Side-chain swaps in a minibinder against a cupin protein

The site on this bacterial Cupin type-2 domain-containing protein posed a mixed chemical problem: a binder had to cover hydrophobic side chains while also accommodating charged residues and the polar backbone of several loops. All structures and binding effects described here were inferred by computation rather than observed.

Target sequence: MFPFFKEQITIGSLQLNFLVDGQDTDGSLVMFEMLVPSNARVPAPHFHVDVDETLYVLEGTLTMLHGADTRLLNPGDKLFIKRGLVHGFTNNHPQTARVLCALSPATIGPTYFRELAEVINAGGPPDMQRVLAIMKQHGLEPVKAS

Starting minibinder: SPEERLEYLIALLQEAGDKYFYAYATGPEKAPEFKKLYDYAWEELEKLGKEHPELAERVRMALANNINVFF

Predicted structure:
Amino acid sequence: MFPFFKEQITIGSLQLNFLVDGQDTDGSLVMFEMLVPSNARVPAPHFHVDVDETLYVLEGTLTMLHGADTRLLNPGDKLFIKRGLVHGFTNNHPQTARVLCALSPATIGPTYFRELAEVINAGGPPDMQRVLAIMKQHGLEPVKAS
Amino acid sequence: SPEERLEYLIALLQEAGDKYFYAYATGPEKAPEFKKLYDYAWEELEKLGKEHPELAERVRMALANNINVFF
Repeated sequence: MFPFFKEQITIGSLQLNFLVDGQDTDGSLVMFEMLVPSNARVPAPHFHVDVDETLYVLEGTLTMLHGADTRLLNPGDKLFIKRGLVHGFTNNHPQTARVLCALSPATIGPTYFRELAEVINAGGPPDMQRVLAIMKQHGLEPVKAS
Repeated sequence: SPEERLEYLIALLQEAGDKYFYAYATGPEKAPEFKKLYDYAWEELEKLGKEHPELAERVRMALANNINVFF
């Protein structure tokens, strides 16, 4: 069988399956599928300095913080997250959510996720100081949870 | 009960982790306090899973689920 994913990265309970990256798109786009298990915590509120994000739900349900709003995304739903907009998401449902994600431009890509995976998968409590440093190096900024 | 302790420790881990990350980003002098609680909850979950094998898979998933990926 022809390999479908260019790269697969596991971070804690999350699976990221990359379809294209900046090398393929001359820096314009990264696209990956993510598998979000039940009760996975996918990040506290943050924003991207220079990268837009688009989500399209393939299976399951994802709960999204989008600015001041909370929204459920079911299969077939989409959400555009403009750079600078505060967001985060969780899966509060029993079914694993399968979500197609696009990041544009490709400055947040597999390198960022590999660096996070190294810290988070190391065993024992993650070094949150290192997580924050990696975020800032790649243009992600945390915000106060409300 | 062991199950009640599991749920308590998961909640503590989540809240302490959120506060630890936020304190570090905004006021790092408070981070050691929240790190102490976060590490305590993490270590107590590991201990609970060792002492109660029927809970080991739930502990493993709770720890794996409480690792934030930001994007």

The 71-residue binder had three helices and a C-terminal tail. Each variant was made from the best design so far, the incumbent, and its swaps were carried forward only if it ranked higher.

1. F70M replaced a tail phenylalanine that touched target Pro43, Ala44, His46, Val131 and Met135. Our model suggested that the swap left recognition about the same. Methionine lost Pro43 and Val131 but kept the backbone hydrogen bond to target Tyr112, so the ring appeared dispensable.

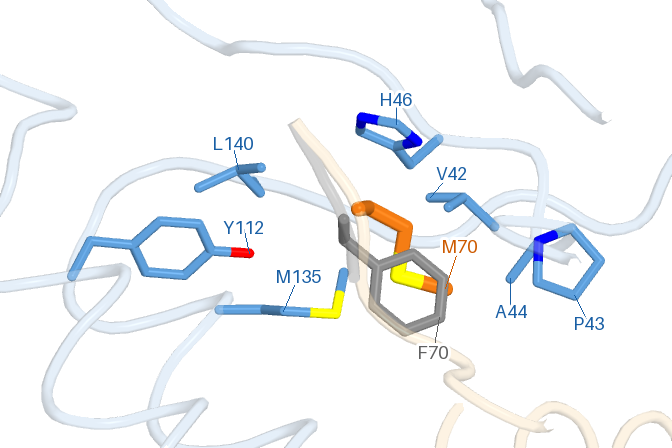
F70M is shown with the old side chain gray, the new one orange, and target residues including His46, Tyr112 and Met135 blue. Dashes in these pictures mark polar contacts in a single prediction; the text counts only contacts that most of the models share.

2. D18E altered helix 1's salt bridge partner for target Arg41, while F70S removed the ring beside target His46 and Met135. The predicted effect was neutral. Glu18 only grazed Arg41, and Ser70 hydrogen-bonded to target His46 and the Ala44 backbone. Either gains offset losses, or neither mattered much.

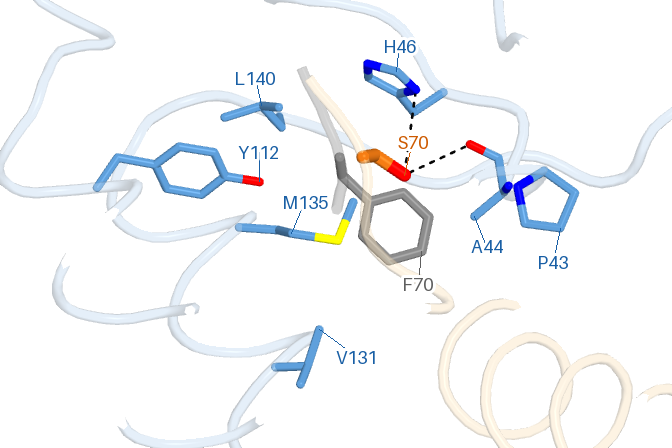
F70S is shown beside target Ala44, His46 and Met135.

3. N65Y replaced a helix 3 asparagine hydrogen-bonded to target Ser13, Ser38 and Arg41; N68V replaced a tail residue that brushed target Arg41 and Ile120. Next to the incumbent, this variant was predicted to bind worse. Val68 reached target Ala44, but Tyr65 lost those hydrogen bonds, a plausible cost that the pairing left unisolated.

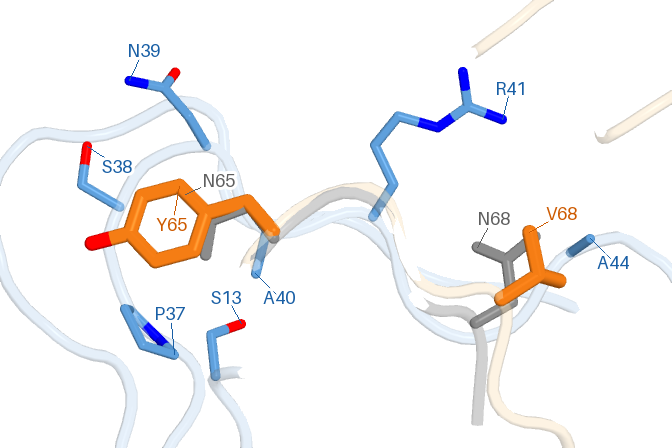
N65Y and N68V are shown with target Ser13, Ser38, Arg41 and Ala44.

4. W42V removed a helix 2 indole lying against target Gly124, Pro125 and Pro126, and N68F enlarged the lightly engaged Asn68. With both, modelled binding weakened. Val42 lost steady contact, while Phe68 met target Pro126 and Met128. The contacts did not reveal whether one swap or the combination was responsible.

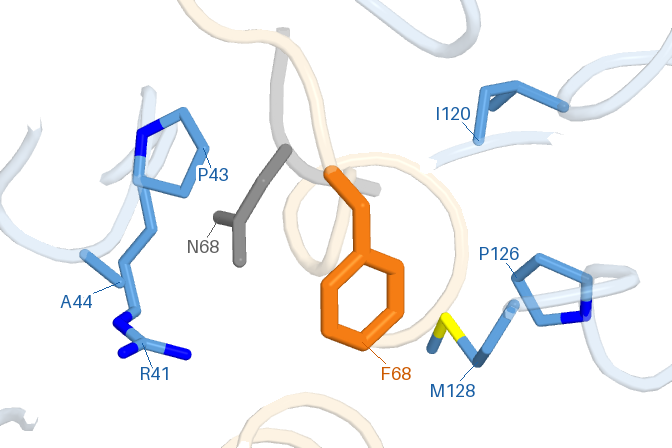
N68F is shown near target Pro126 and Met128.

5. Y20P replaced a helix 1 tyrosine resting on target Met128, and F70W enlarged the ring beside target His46. Computed association was strongly disfavored relative to the incumbent, and no reliable bound arrangement emerged. Proline, lacking an amide hydrogen, may have disrupted the helix, or tryptophan may have crowded the tail.

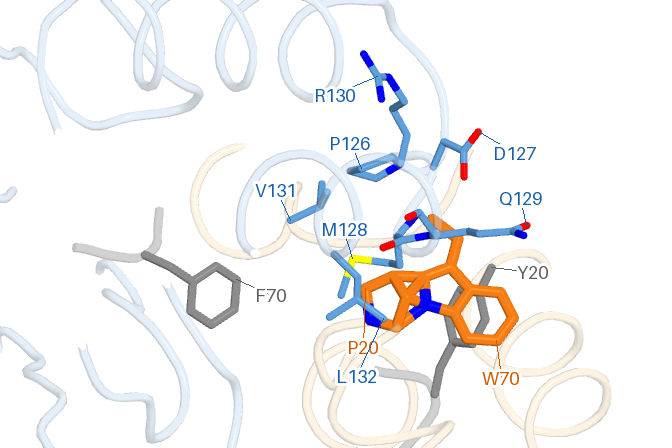
The Y20P and F70W variant is laid onto the incumbent's pose, with target Pro126 through Leu132 drawn.

6. Y22M replaced a helix 1 ring touching target Val143 and Lys144. The prediction was that this swap would leave binding essentially untouched. Met22 retained only Lys144, suggesting that aromatic packing on this target loop contributed little.

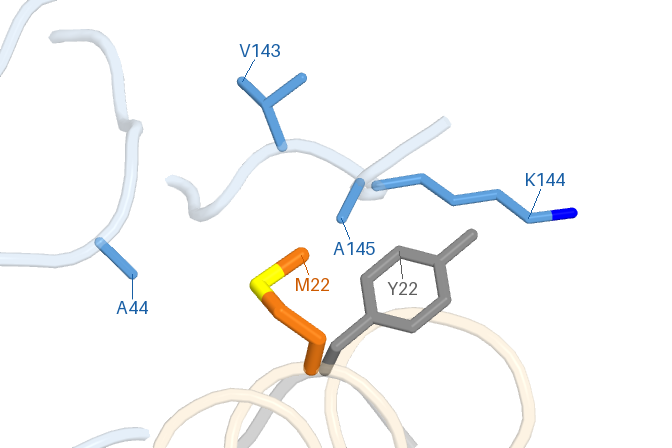
Y22M is shown beside target Val143 and Lys144.

7. A64V enlarged a residue hydrogen-bonded to target Ser13, and F71M replaced the terminal ring among target Phe32, Met34, Val42, Phe89 and Phe113. Our model suggested little change in recognition. Val64 preserved the backbone bonds, and Met71 still met Met34, Phe89 and Phe113, probably serving as an adequate hydrophobic substitute.

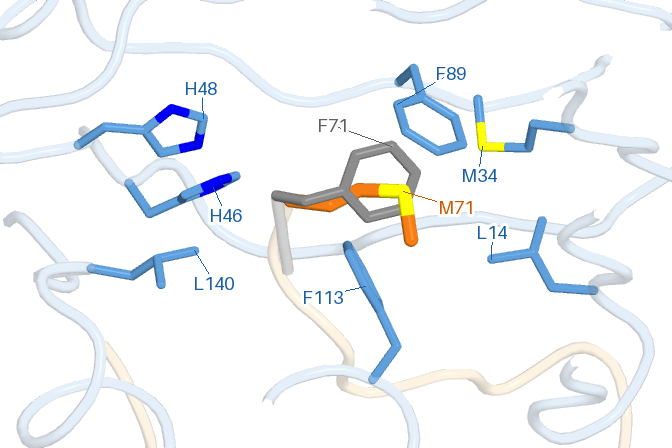
F71M is shown among target Met34, Phe89 and Phe113.

8. N65D put a charge on the residue bonded to target Ser13, Ser38 and Arg41; I67L changed one that skimmed target Arg41 and Ile120. The computed effect was unfavorable. Leu67 gained packing, but Asp65 lost the Ser38 and Arg41 bonds. A carboxylate cannot donate a hydrogen bond as an amide does, which may explain the pair's decline.

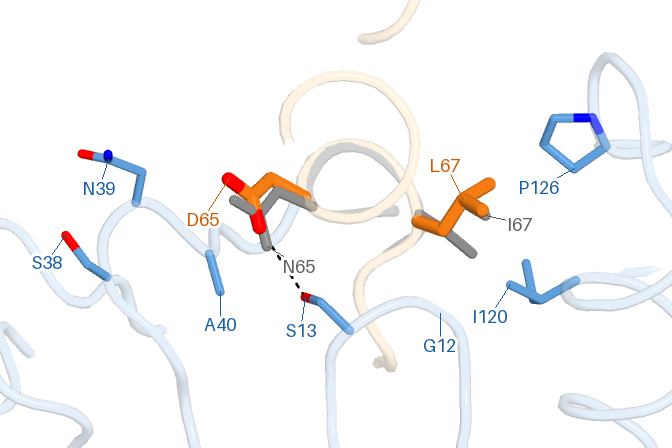
N65D and I67L are shown with target Ser13, Ser38 and Ile120.

9. Y20D removed the ring on target Met128, while N68Y added one where asparagine scarcely reached the target. This variant was predicted to bind about as well as the incumbent. Asp20 still touched Met128, and Tyr68 met target Pro43 and Met128, so one ring may have compensated for the other.

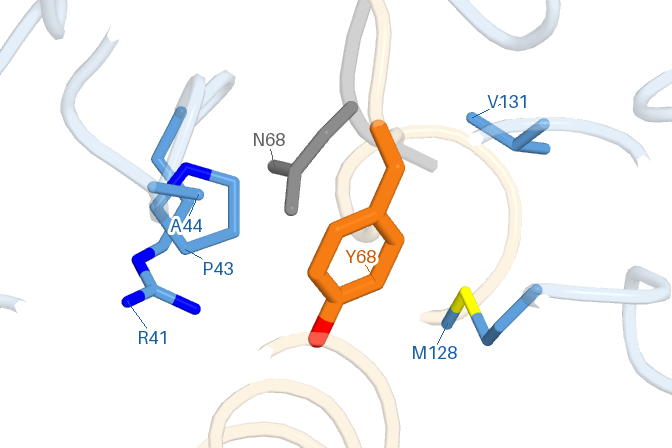
N68Y is shown near target Pro43 and Met128.

10. D18N neutralized the partner of target Arg41, and N65S shortened the amide lying along target Ser38, Asn39 and Ala40. With these swaps, predicted binding weakened. The salt bridge disappeared; Ser65 kept bonds to target Ser13 and Arg41 but lost the Ser38 bond and neighboring packing. Either loss could have contributed.

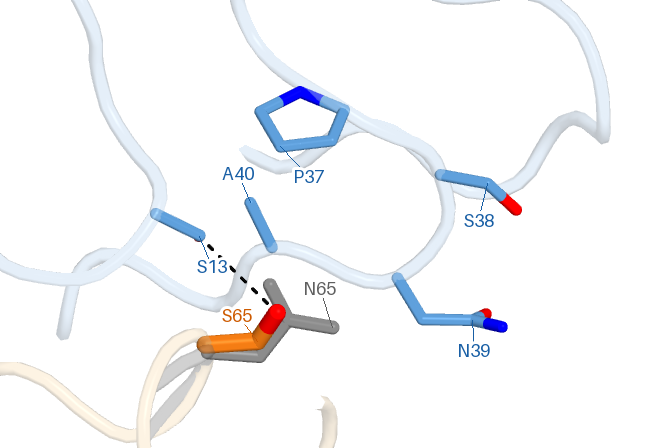
N65S is shown beside target Ser13, Ser38, Asn39 and Ala40.

11. Y24L replaced a helix 1 tyrosine that hydrogen-bonded to target Gln129 and leaned on Leu132. Modelled association was favored over the incumbent, and the swap was carried forward. Leu24 gave up the hydrogen bond and lay against target Met128 and Gln129. A compact aliphatic group apparently suited this largely nonpolar helix face better than a phenol.

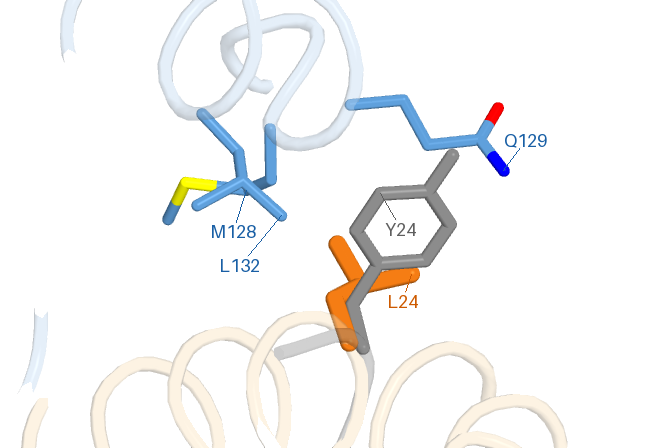
Y24L is shown against target Met128, Gln129 and Leu132.

12. E43Y replaced a helix 2 glutamate with no lasting contact, while F70G deleted the side chain touching target Val42, Pro43, His46, Val131 and Met135. The prediction was that binding would improve, and both swaps joined the incumbent. Binder Tyr43 met target Pro125, and Gly70 kept the backbone bond to target Tyr112. Ring packing on proline, greater tail freedom, or both may have helped.

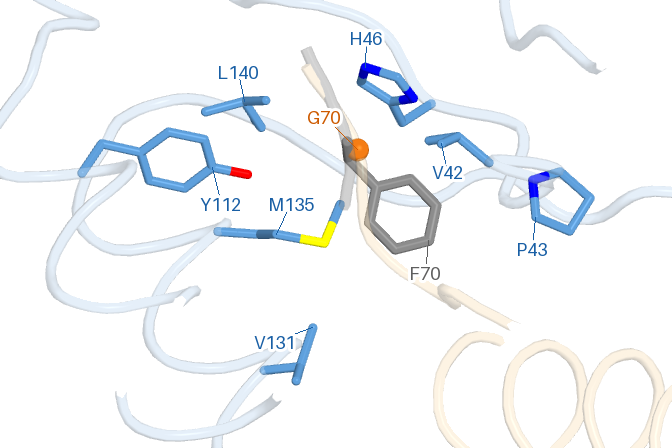
F70G is shown with target His46, Tyr112 and Met135.

13. T26E changed a threonine touching target Lys144, and D39I an aspartate touching target Pro125. Our model suggested that recognition was largely unaffected. Glu26 touched target Ala145 without forming a salt bridge to the lysine, and Ile39 stayed on Pro125. Neither position seemed chemically demanding.

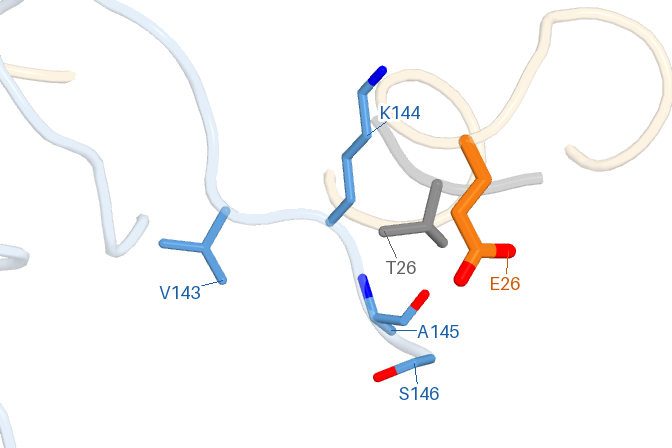
T26E is shown near target Lys144 and Ala145.

14. Y22R replaced the tyrosine that now rested on target Lys144 and Ala145. The computed effect was neutral. Arg22 made no persistent contact, further suggesting that this position supplied little to the interface.

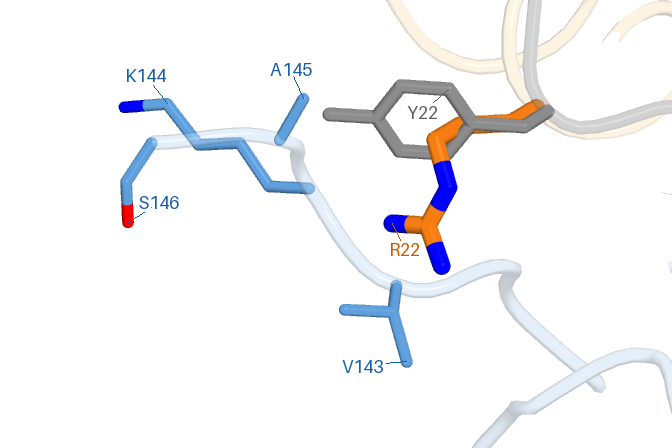
Y22R is shown with target Val143 through Ser146.

15. G27E changed a loop glycine without stable target contact, and V69A trimmed a tail valine touching target Leu116, Ile120 and Val131. This variant was predicted to bind better than the incumbent and replaced it. Glu27 stayed unengaged and Ala69 kept only Leu116, but binder Ile67 and Phe71 both gained target Val42. The smaller residue perhaps let the tail settle, although an indirect effect of Glu27 remained possible.

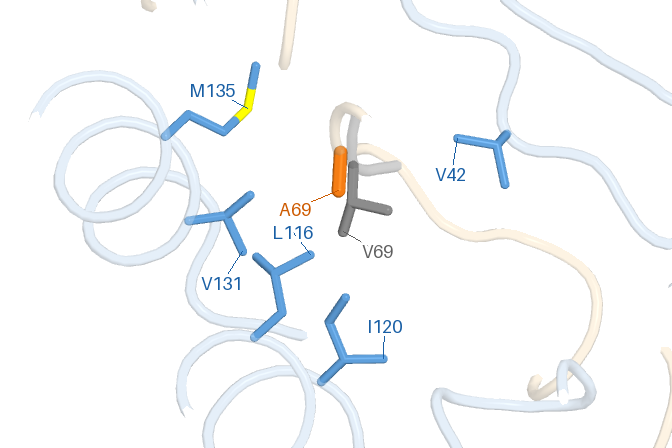
V69A is shown among target Val42, Leu116, Ile120 and Val131.

16. W42N removed the indole spanning target Gly124, Pro125 and Pro126. With this swap, modelled binding held steady. Asn42 touched only Pro125, so the broad contact seemed unnecessary in this background, a caution against blaming variant 4 on tryptophan loss alone.

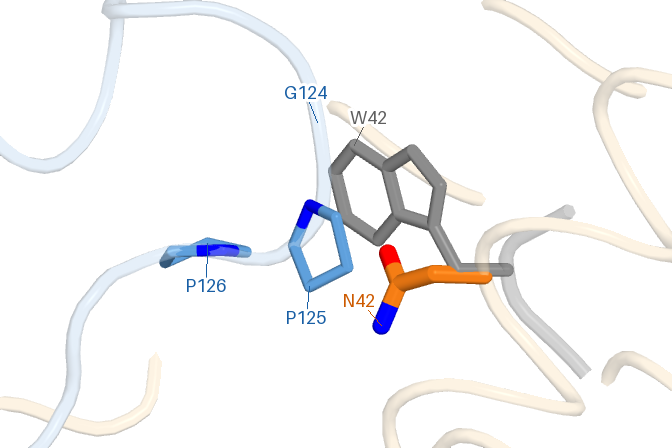
W42N is shown beside target Gly124, Pro125 and Pro126.

17. F71I replaced the ring now surrounded by target Ile11, Leu14, Leu16, Met34, Val42, Phe89, Phe113 and Leu116. Predicted association was on par with the incumbent. Ile71 retained Val42, Phe89, Phe113 and a backbone bond to target His46, so partly filling this hydrophobic pocket apparently sufficed.

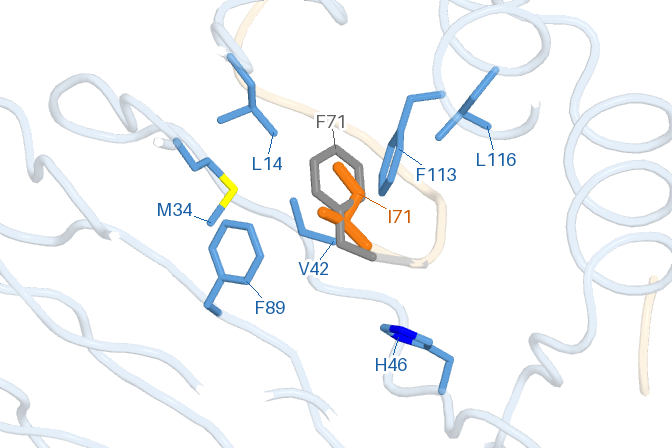
F71I is shown among target Val42, His46, Phe89 and Phe113.

18. Y22F removed the hydroxyl from a ring touching target Ala145, and F71L replaced the pocket-bound phenylalanine. Binding was computed to be essentially untouched. Phe22 made only glancing contact, while Leu71 held target Val42, Phe89 and Phe113, again suggesting that the pocket did not require an aromatic ring.

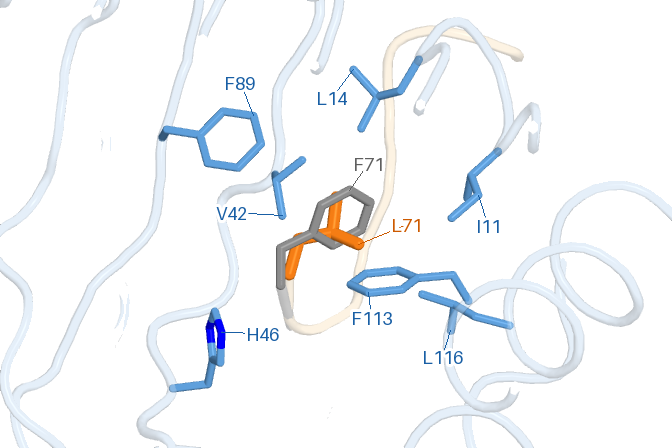
F71L is shown with target Val42, Phe89 and Phe113.

The best design overall was variant 15, which carried Y24L, G27E, E43Y, V69A and F70G. It was predicted to bind far better than the start, with a confidently modelled interface.

Final sequence: SPEERLEYLIALLQEAGDKYFYALATEPEKAPEFKKLYDYAWYELEKLGKEHPELAERVRMALANNINAGF

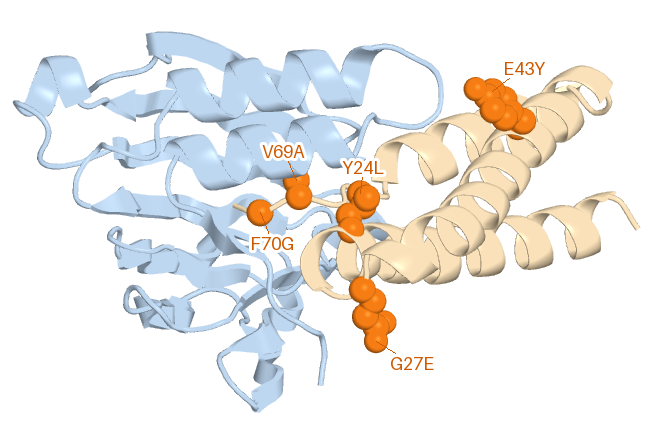
The final complex is shown with the target pale blue, the binder pale orange, and side chains differing from the start as orange spheres.

The predictions favored an interface built around the end of helix 3 and the tail. Binder Asn65 supplied a neutral amide to the target loops bearing Ser13 and Ser38; every variant replacing it ranked lower, though each carried a second swap. Position 71 suited a sizable hydrophobic group, whether phenylalanine, methionine, isoleucine or leucine. Positions 64 and 70 hydrogen-bonded through their backbones, Ile67 added nonpolar packing, and small residues at 69 and 70 featured in favored pairs.

On the binder's helices, the predictions favored Leu24 beside the unvaried Phe21, covering target Met128 and Leu132. Aromatics on helix 2 covered target Pro125 and Asp18 paired with target Arg41, although neither Trp42 nor that salt bridge appeared essential. Binder positions 22, 26 and 39 were tolerant. The predictions argued against disturbing Asn65, against pairing Val42 with Phe68 in the binder, and most strongly against combining a helical proline at 20 with tryptophan at 70.